Target, a bacterial thioredoxin-like fold domain-containing protein: MNGFIRKPKWNQKFMKWIAMIPWAALLIFGSGVAGWETTGGQEDFLPSFGTGTIEVRLYSDYFCSPCRDMEPDLEPLLLDLVKDGAVHLTFIDVPASEHTVLYVRYFLSALGQKNDFDSALHTRRVLFEAARQRMVDKDQLVNLLTEKEIALKPVDVNPVFSLWNRYLQEDQIRSTPSCVIVHGDQKATHVGRLEVIRALEILRDNFGKTPAGSSKDENAAKGKKDKD

Starting design, a 79-residue minibinder: GLSLEEKLAAIEELADEHIELIENGPKEKVKFPEFIARFELIVLAAEANDAEPDPEKKKEIKKALRKALKEVEKAAKKR

Predicted starting complex, target first:
Amino acid sequence: MNGFIRKPKWNQKFMKWIAMIPWAALLIFGSGVAGWETTGGQEDFLPSFGTGTIEVRLYSDYFCSPCRDMEPDLEPLLLDLVKDGAVHLTFIDVPASEHTVLYVRYFLSALGQKNDFDSALHTRRVLFEAARQRMVDKDQLVNLLTEKEIALKPVDVNPVFSLWNRYLQEDQIRSTPSCVIVHGDQKATHVGRLEVIRALEILRDNFGKTPAGSSKDENAAKGKKDKD
Amino acid sequence: GLSLEEKLAAIEELADEHIELIENGPKEKVKFPEFIARFELIVLAAEANDAEPDPEKKKEIKKALRKALKEVEKAAKKR
């Protein structure tokens, strides 16, 4: 056979090539000569916060200007939603710039040391400001994080990138910022700074309503509405 | 470890496979496969760079990434 490759069609030959590139390269570039599946691959190391039943996936990049401009309005909304138990929030950093991966490593390293939500927001704020200044030198970035009292613990980021890639594909993300909100069987994607903020404001306002004022376990509590 | 040549080849091969997907995919959805290609290429090149101790070889990896991203963008615009 002359090596002419048939057009890919979801067949096993094409899947072999595709599987070799994204994930095999990660295995080949693992921390050892043949150390692909070392113990660094825990999926529960996502930057996720909160215990609510509404899933929120926030897609951003430190070098994305609309993402940065959104942060002052975004941060208080996320804090309210997570603190009030409304959402389970996942940050998904999309390396749309070649420098983003360095920033993501330090974000995840800071979470490796201290993974509470307030600390995560503080680290994000520092990293967005550093990106605005186009700080791309590793030593300069580490010195800034140290100055801001953000301690680091090295972590294996490859499993997180793999899970983020799956989310990107599942949600069909085409740009940043984007936000996906999943509530029961309803899934909505919001694209762009203004739509993301608007959607989260609505979510906060709706959750802030007291369900007891309108929630009815109506089979049991119907007398109350009748002024009995 | 992979040699520099193997790292550069992996980046190029990944780019070529994404370009093929873009060229053979739906025209009205080209932004999604381009976005995925950028994500995967940037991650692959970052891993290759981190595994490379030589600063001059690191520069070659970054150059290969920039070339790959430009080729992906060009393929998407042609659609």

The binder's second helix lay across target helices bearing V101, R105 and the stretch from N158 to Q169, flanked by loops at V94 to S97 and Q172 to S175. All structures and outcomes here were predicted by computer, with no experimental check.

## Mutant 1: positions 2 and 38

With L to M at position 2 and R to F at position 38, the target was predicted to find the binder a far looser partner. No reliable pose emerged. Binder L2, in a loop, had made no lasting contact, whereas R38 on helix 2 had hydrogen-bonded to the backbone of target A96. Phenylalanine cannot make that bond, a plausible cost, though neither mutation was tested alone.

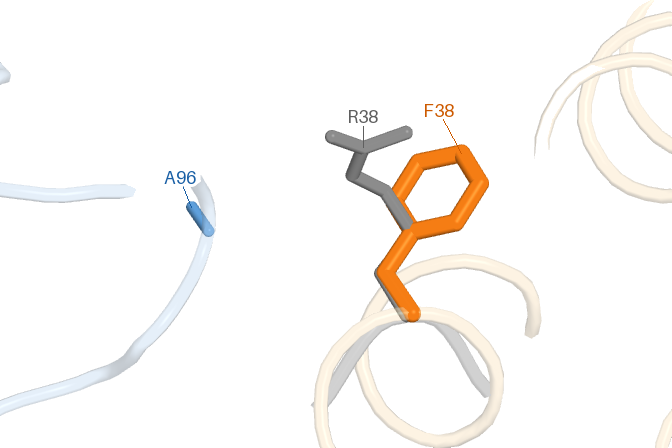
R to F at position 38 near target A96, overlaid on the earlier pose, with the old side chain gray, the new one orange and target residues blue. Each close-up shows one of several predicted models, with close polar atoms joined by dashes; only those that persist from model to model count as bonds in the text.

## Mutant 2: positions 39 and 47

Given F to Y at position 39 and E to D at position 47, the binder was expected to bind far less avidly. Its placement became uncertain. On helix 2, F39 had nestled among target V94, P95, F161, W164, N165 and L168, a largely nonpolar pocket that may not accommodate a hydroxyl. Aspartate might also fall short of E47's salt bridge to target R105 and hydrogen bond to N158.

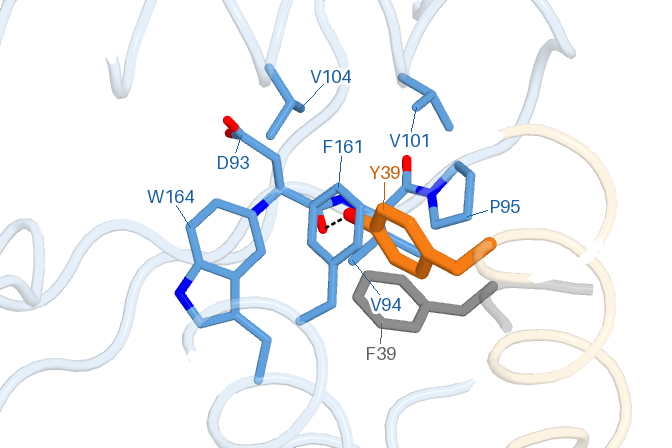
F to Y at position 39, near target V94, P95, F161 and W164.

## Mutant 3: position 33

P to N at position 33 sent predicted binding up. Neither residue kept contact with the target, so the effect was probably indirect: proline lacks a backbone NH, and replacing it may have relaxed helix 2. The pose shifted, with binder K29 hydrogen-bonding to target Q172 and binder V43 meeting target W23, while the E47 salt bridge disappeared. This became the working design.

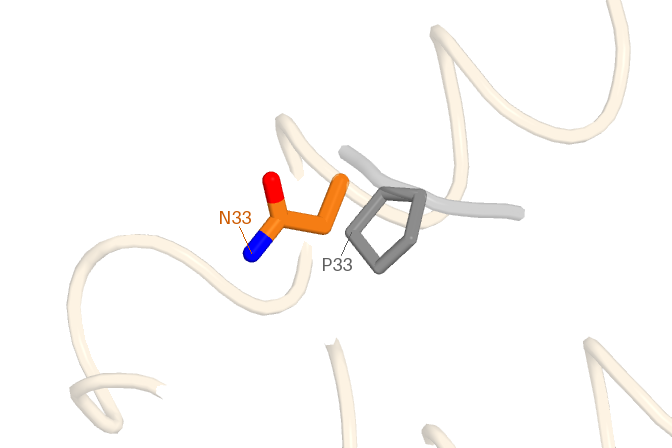
P to N at position 33, with no target residue near enough to draw.

## Mutant 4: position 13

With E to A at position 13, the target was expected to find an essentially unchanged partner. On helix 1, E13 had rested against target W17. Alanine gave up that contact, which apparently contributed little, and was not kept.

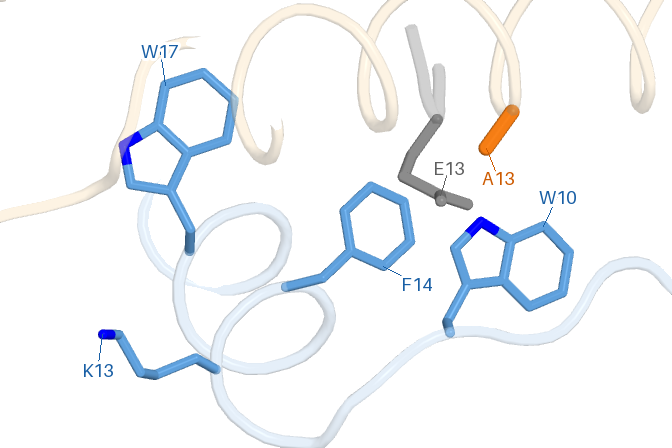
E to A at position 13, near target K13, F14 and W17.

## Mutant 5: position 44

Carrying L to F at position 44, the binder was predicted to bind about as before. This helix 2 leucine had touched target I21 and W23; the ring reached only I21. Extra hydrophobic bulk offered no apparent advantage, and leucine stayed.

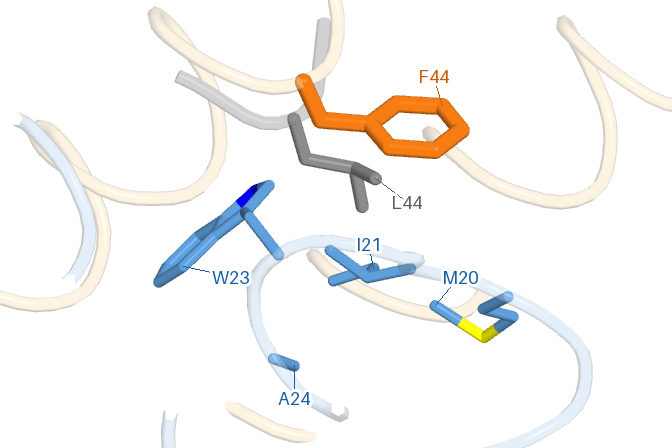
L to F at position 44, near target I21 and W23.

## Mutant 6: position 13

E to F at position 13 left computed binding flat. The ring lay against target F14 instead of W17, and binder I42 picked up target E98. Even an aromatic pairing here gave no reason to replace the working design.

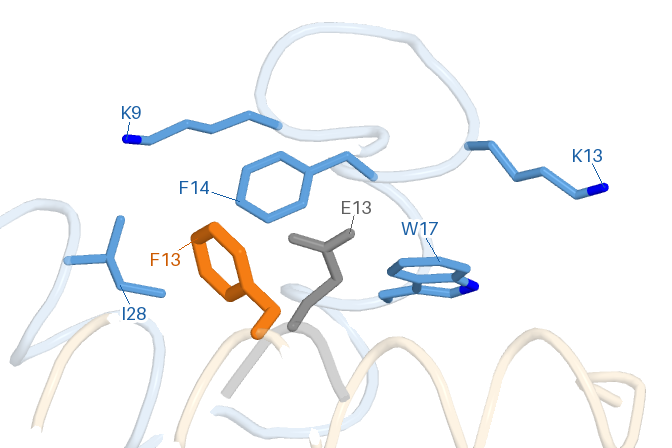
E to F at position 13, near target F14 and W17.

## Mutant 7: positions 13 and 17

With E to D at both positions 13 and 17, the target was predicted to find much the same partner. In a shifted pose, binder D13 retained target W17, D17 grazed it where E17 had made no lasting contact, and E40 met target F14. These helix 1 acids seemed to tolerate shortening, but the mutations were dropped.

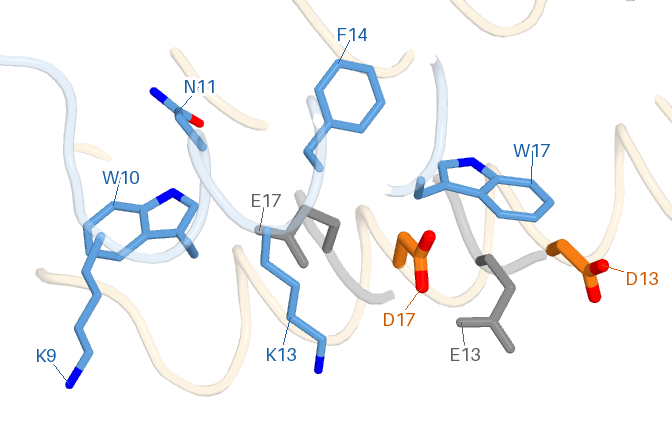
E to D at positions 13 and 17, near target K13, F14 and W17.

## Mutant 8: positions 44 and 62

Given L to F at position 44 and K to I at position 62, the binder was expected to hold on about as avidly as before. F44 again kept target I21 and lost W23. On helix 3, lysine and isoleucine alike only brushed target E98, so the charge probably mattered little. Neither mutation was retained.

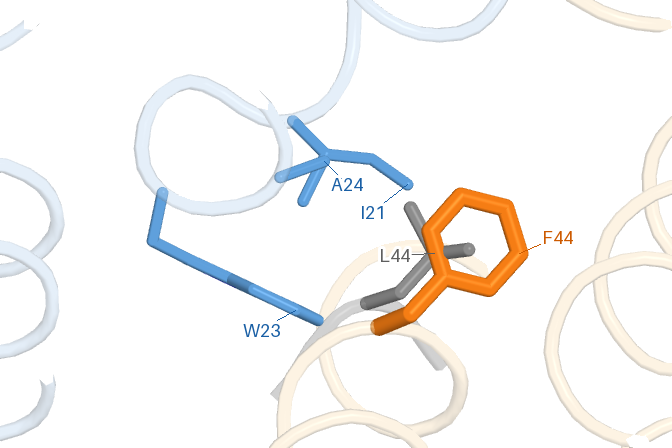
L to F at position 44, near target I21, W23 and A24.

## Mutant 9: positions 2 and 38

L to V at position 2 with R to Y at position 38 brought predicted binding down. Binder L2, by now against target M20, gave way to a valine against F14 and W17. Y38 merely skimmed target P95 and A96, losing the backbone hydrogen bond. New packing by binder E6, K7 and I42 did not rescue the mutant. As in mutant 1, losing arginine was a plausible cause, but position 2 changed too.

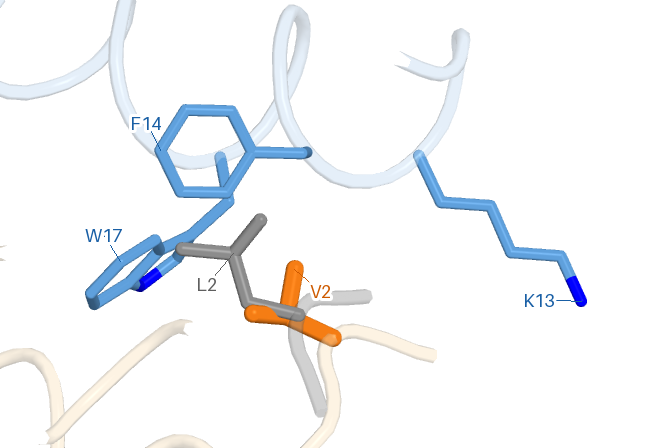
L to V at position 2 near target F14 and W17, with the old binder overlaid on the new pose.

## Mutant 10: position 35

With F to P at position 35, the target was expected to find a much looser partner. The binder had no dependable pose. F35 had covered target V94, L168, I173, R174 and S175. Proline probably both removed much of that packing and distorted helix 2.

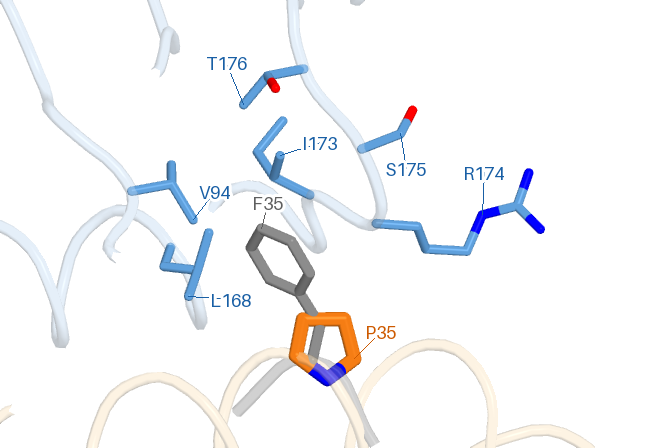
F to P at position 35, near target V94, L168 and I173 to S175.

## Mutant 11: positions 2 and 44

Carrying L to I at position 2 and L to K at position 44, the binder was predicted to bind less avidly. The pose moved, position 2 left target M20, position 44 left I21 and W23, and binder V43 also lost W23, although I42 gained E98. Charged lysine may suit that greasy patch poorly, but either mutation could have been responsible. Both were discarded.

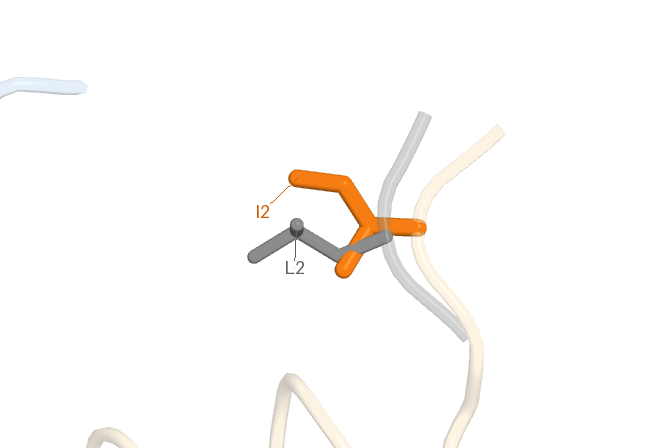
L to I at position 2, with the old binder overlaid on the new pose and no target residue within drawing range.

## Mutant 12: positions 36 and 47

I to L at position 36 with E to K at position 47 raised computed binding. As the pose shifted, L36 on helix 2 added target Q169 to its contact with L168, and binder F32 also reached L168. Position 47 traded target W23 for I28, and V43 lost W23. Leucine favors helices, and E47 had already lost its salt bridge, which may explain why reversing the charge was tolerated. The gain belonged to the pair, and both entered the working design.

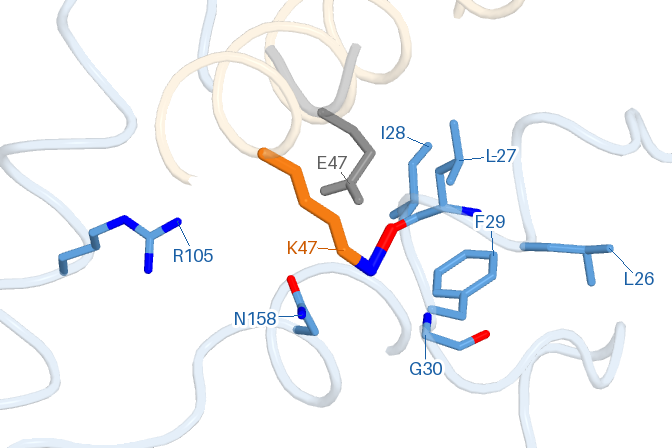
E to K at position 47, near target L27, I28, R105 and N158.

## Mutant 13: positions 17 and 39

With E to L at position 17 and F to L at position 39, the target was predicted to find a far weaker partner. No trustworthy pose remained. Binder E17 had only grazed target M20 and W23, so suspicion fell on F39, whose pocket leucine may underfill. Together with mutant 2, this suggested a close fit for phenylalanine, without isolating it.

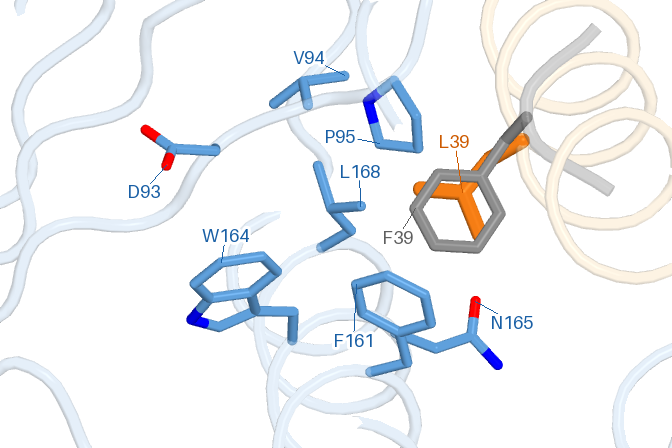
F to L at position 39, near target V94, P95, F161, W164 and L168.

## Mutant 14: positions 32 and 35

Given F to H at position 32 and F to L at position 35, the binder was expected to bind more avidly. On helix 2, F32 had packed against target L168, Q169 and Q172. H32 instead hydrogen-bonded to Q172 and the backbone of I173, suggesting that a polar ring suited this loop. L35 kept the phenylalanine's contacts except L168.

The pose shifted, costing binder K29 its bond to Q172 and bringing K31 near the like charge of target R174. Both mutations joined the working design, their separate contributions unknown.

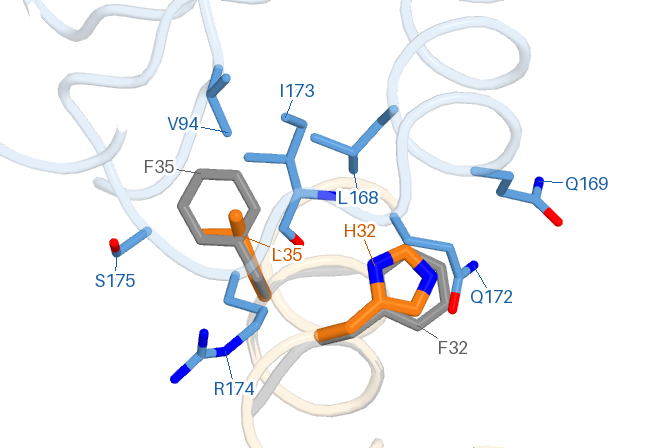
F to H at position 32 and F to L at position 35 near target V94 and Q172 to S175, with the old binder overlaid on the new pose.

## Mutant 15: positions 20 and 31

E to R at position 20 with K to Y at position 31 left predicted binding level. Position 20, on helix 1, stayed clear of the target. In a shifted pose, Y31 on helix 2 still leaned on target R174 without the like-charge pairing, so that repulsion may have been mild. The pair was not adopted.

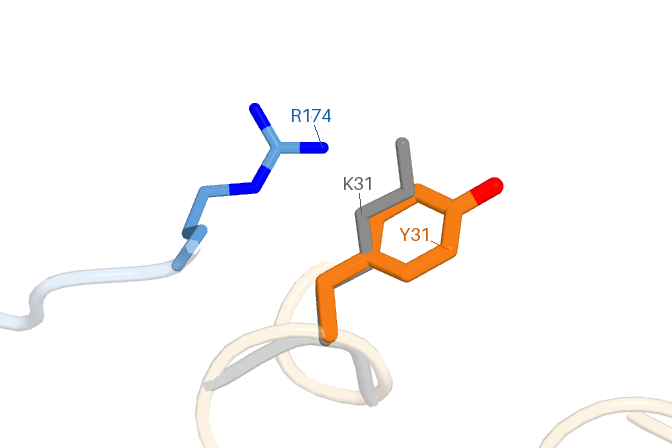
K to Y at position 31 near target R174, with the old binder overlaid on the new pose.

## Mutant 16: positions 47 and 66

With K to L at position 47 and R to K at position 66, the target was expected to find a roughly equivalent partner. Binder K47 had hydrogen-bonded to the backbone of target L27 and touched L27, I28 and N158; in a changed pose, leucine met I18, I21 and N158. On helix 3, K66 lost arginine's salt bridge to target E98. New packing by binder A10 on target W17, and L14 and E40 on F14, may have offset these losses. The working design stood.

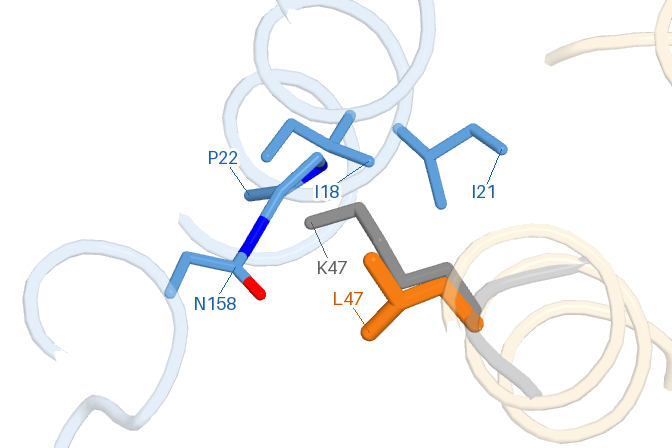
K to L at position 47 near target I18, I21 and N158, with the old binder overlaid on the new pose.

## Mutant 17: positions 23 and 47

Carrying E to S at position 23 and K to I at position 47, the binder was predicted to bind much as before. Position 23, on helix 1, made no lasting contact either way. The pose shifted, and I47 exchanged lysine's hydrogen bond for packing against target I18, I21 and W23 while keeping N158. Binder A10 also met target W17, and E40 and V43 met F14. Nonpolar contact again seemed an even trade, and neither mutation was kept.

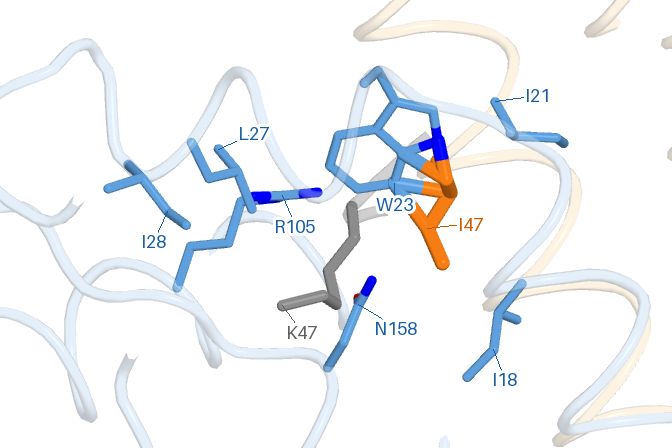
K to I at position 47, near target I18, I21, W23 and N158.

## The resulting design

Mutant 14 was the best overall, with a confidently modelled interface and far stronger predicted binding than the start. It carried F to H at position 32, P to N at 33, F to L at 35, I to L at 36 and E to K at 47.

Final sequence: GLSLEEKLAAIEELADEHIELIENGPKEKVKHNELLARFELIVLAAKANDAEPDPEKKKEIKKALRKALKEVEKAAKKR

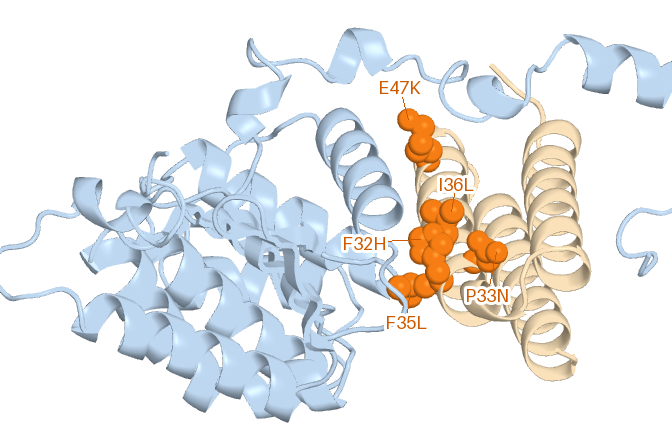
The whole final complex, with the target pale blue, the binder pale orange and the changed side chains as orange spheres.

## What this target wants

The predictions favored an interface carried by helix 2, with a nonpolar center: binder F39 in the pocket around target F161 and W164, L35 against V94 and I173, and L36 against L168. Binder I42, V43 and A46 extended that surface, though they were never varied.

Around it, the favored design placed polar partners: binder H32 for target Q172 and the I173 backbone, R38 for the A96 backbone, E40 for N165 and D50 for R105. Position 47 accepted lysine, leucine or isoleucine, and the helix 1 positions tested offered no clear gain.

The predictions argued most directly against proline at binder positions 33 and 35. From paired mutations, they also cautioned against replacing F39, putting an aromatic ring at 38, adding charge at 44 or changing L2.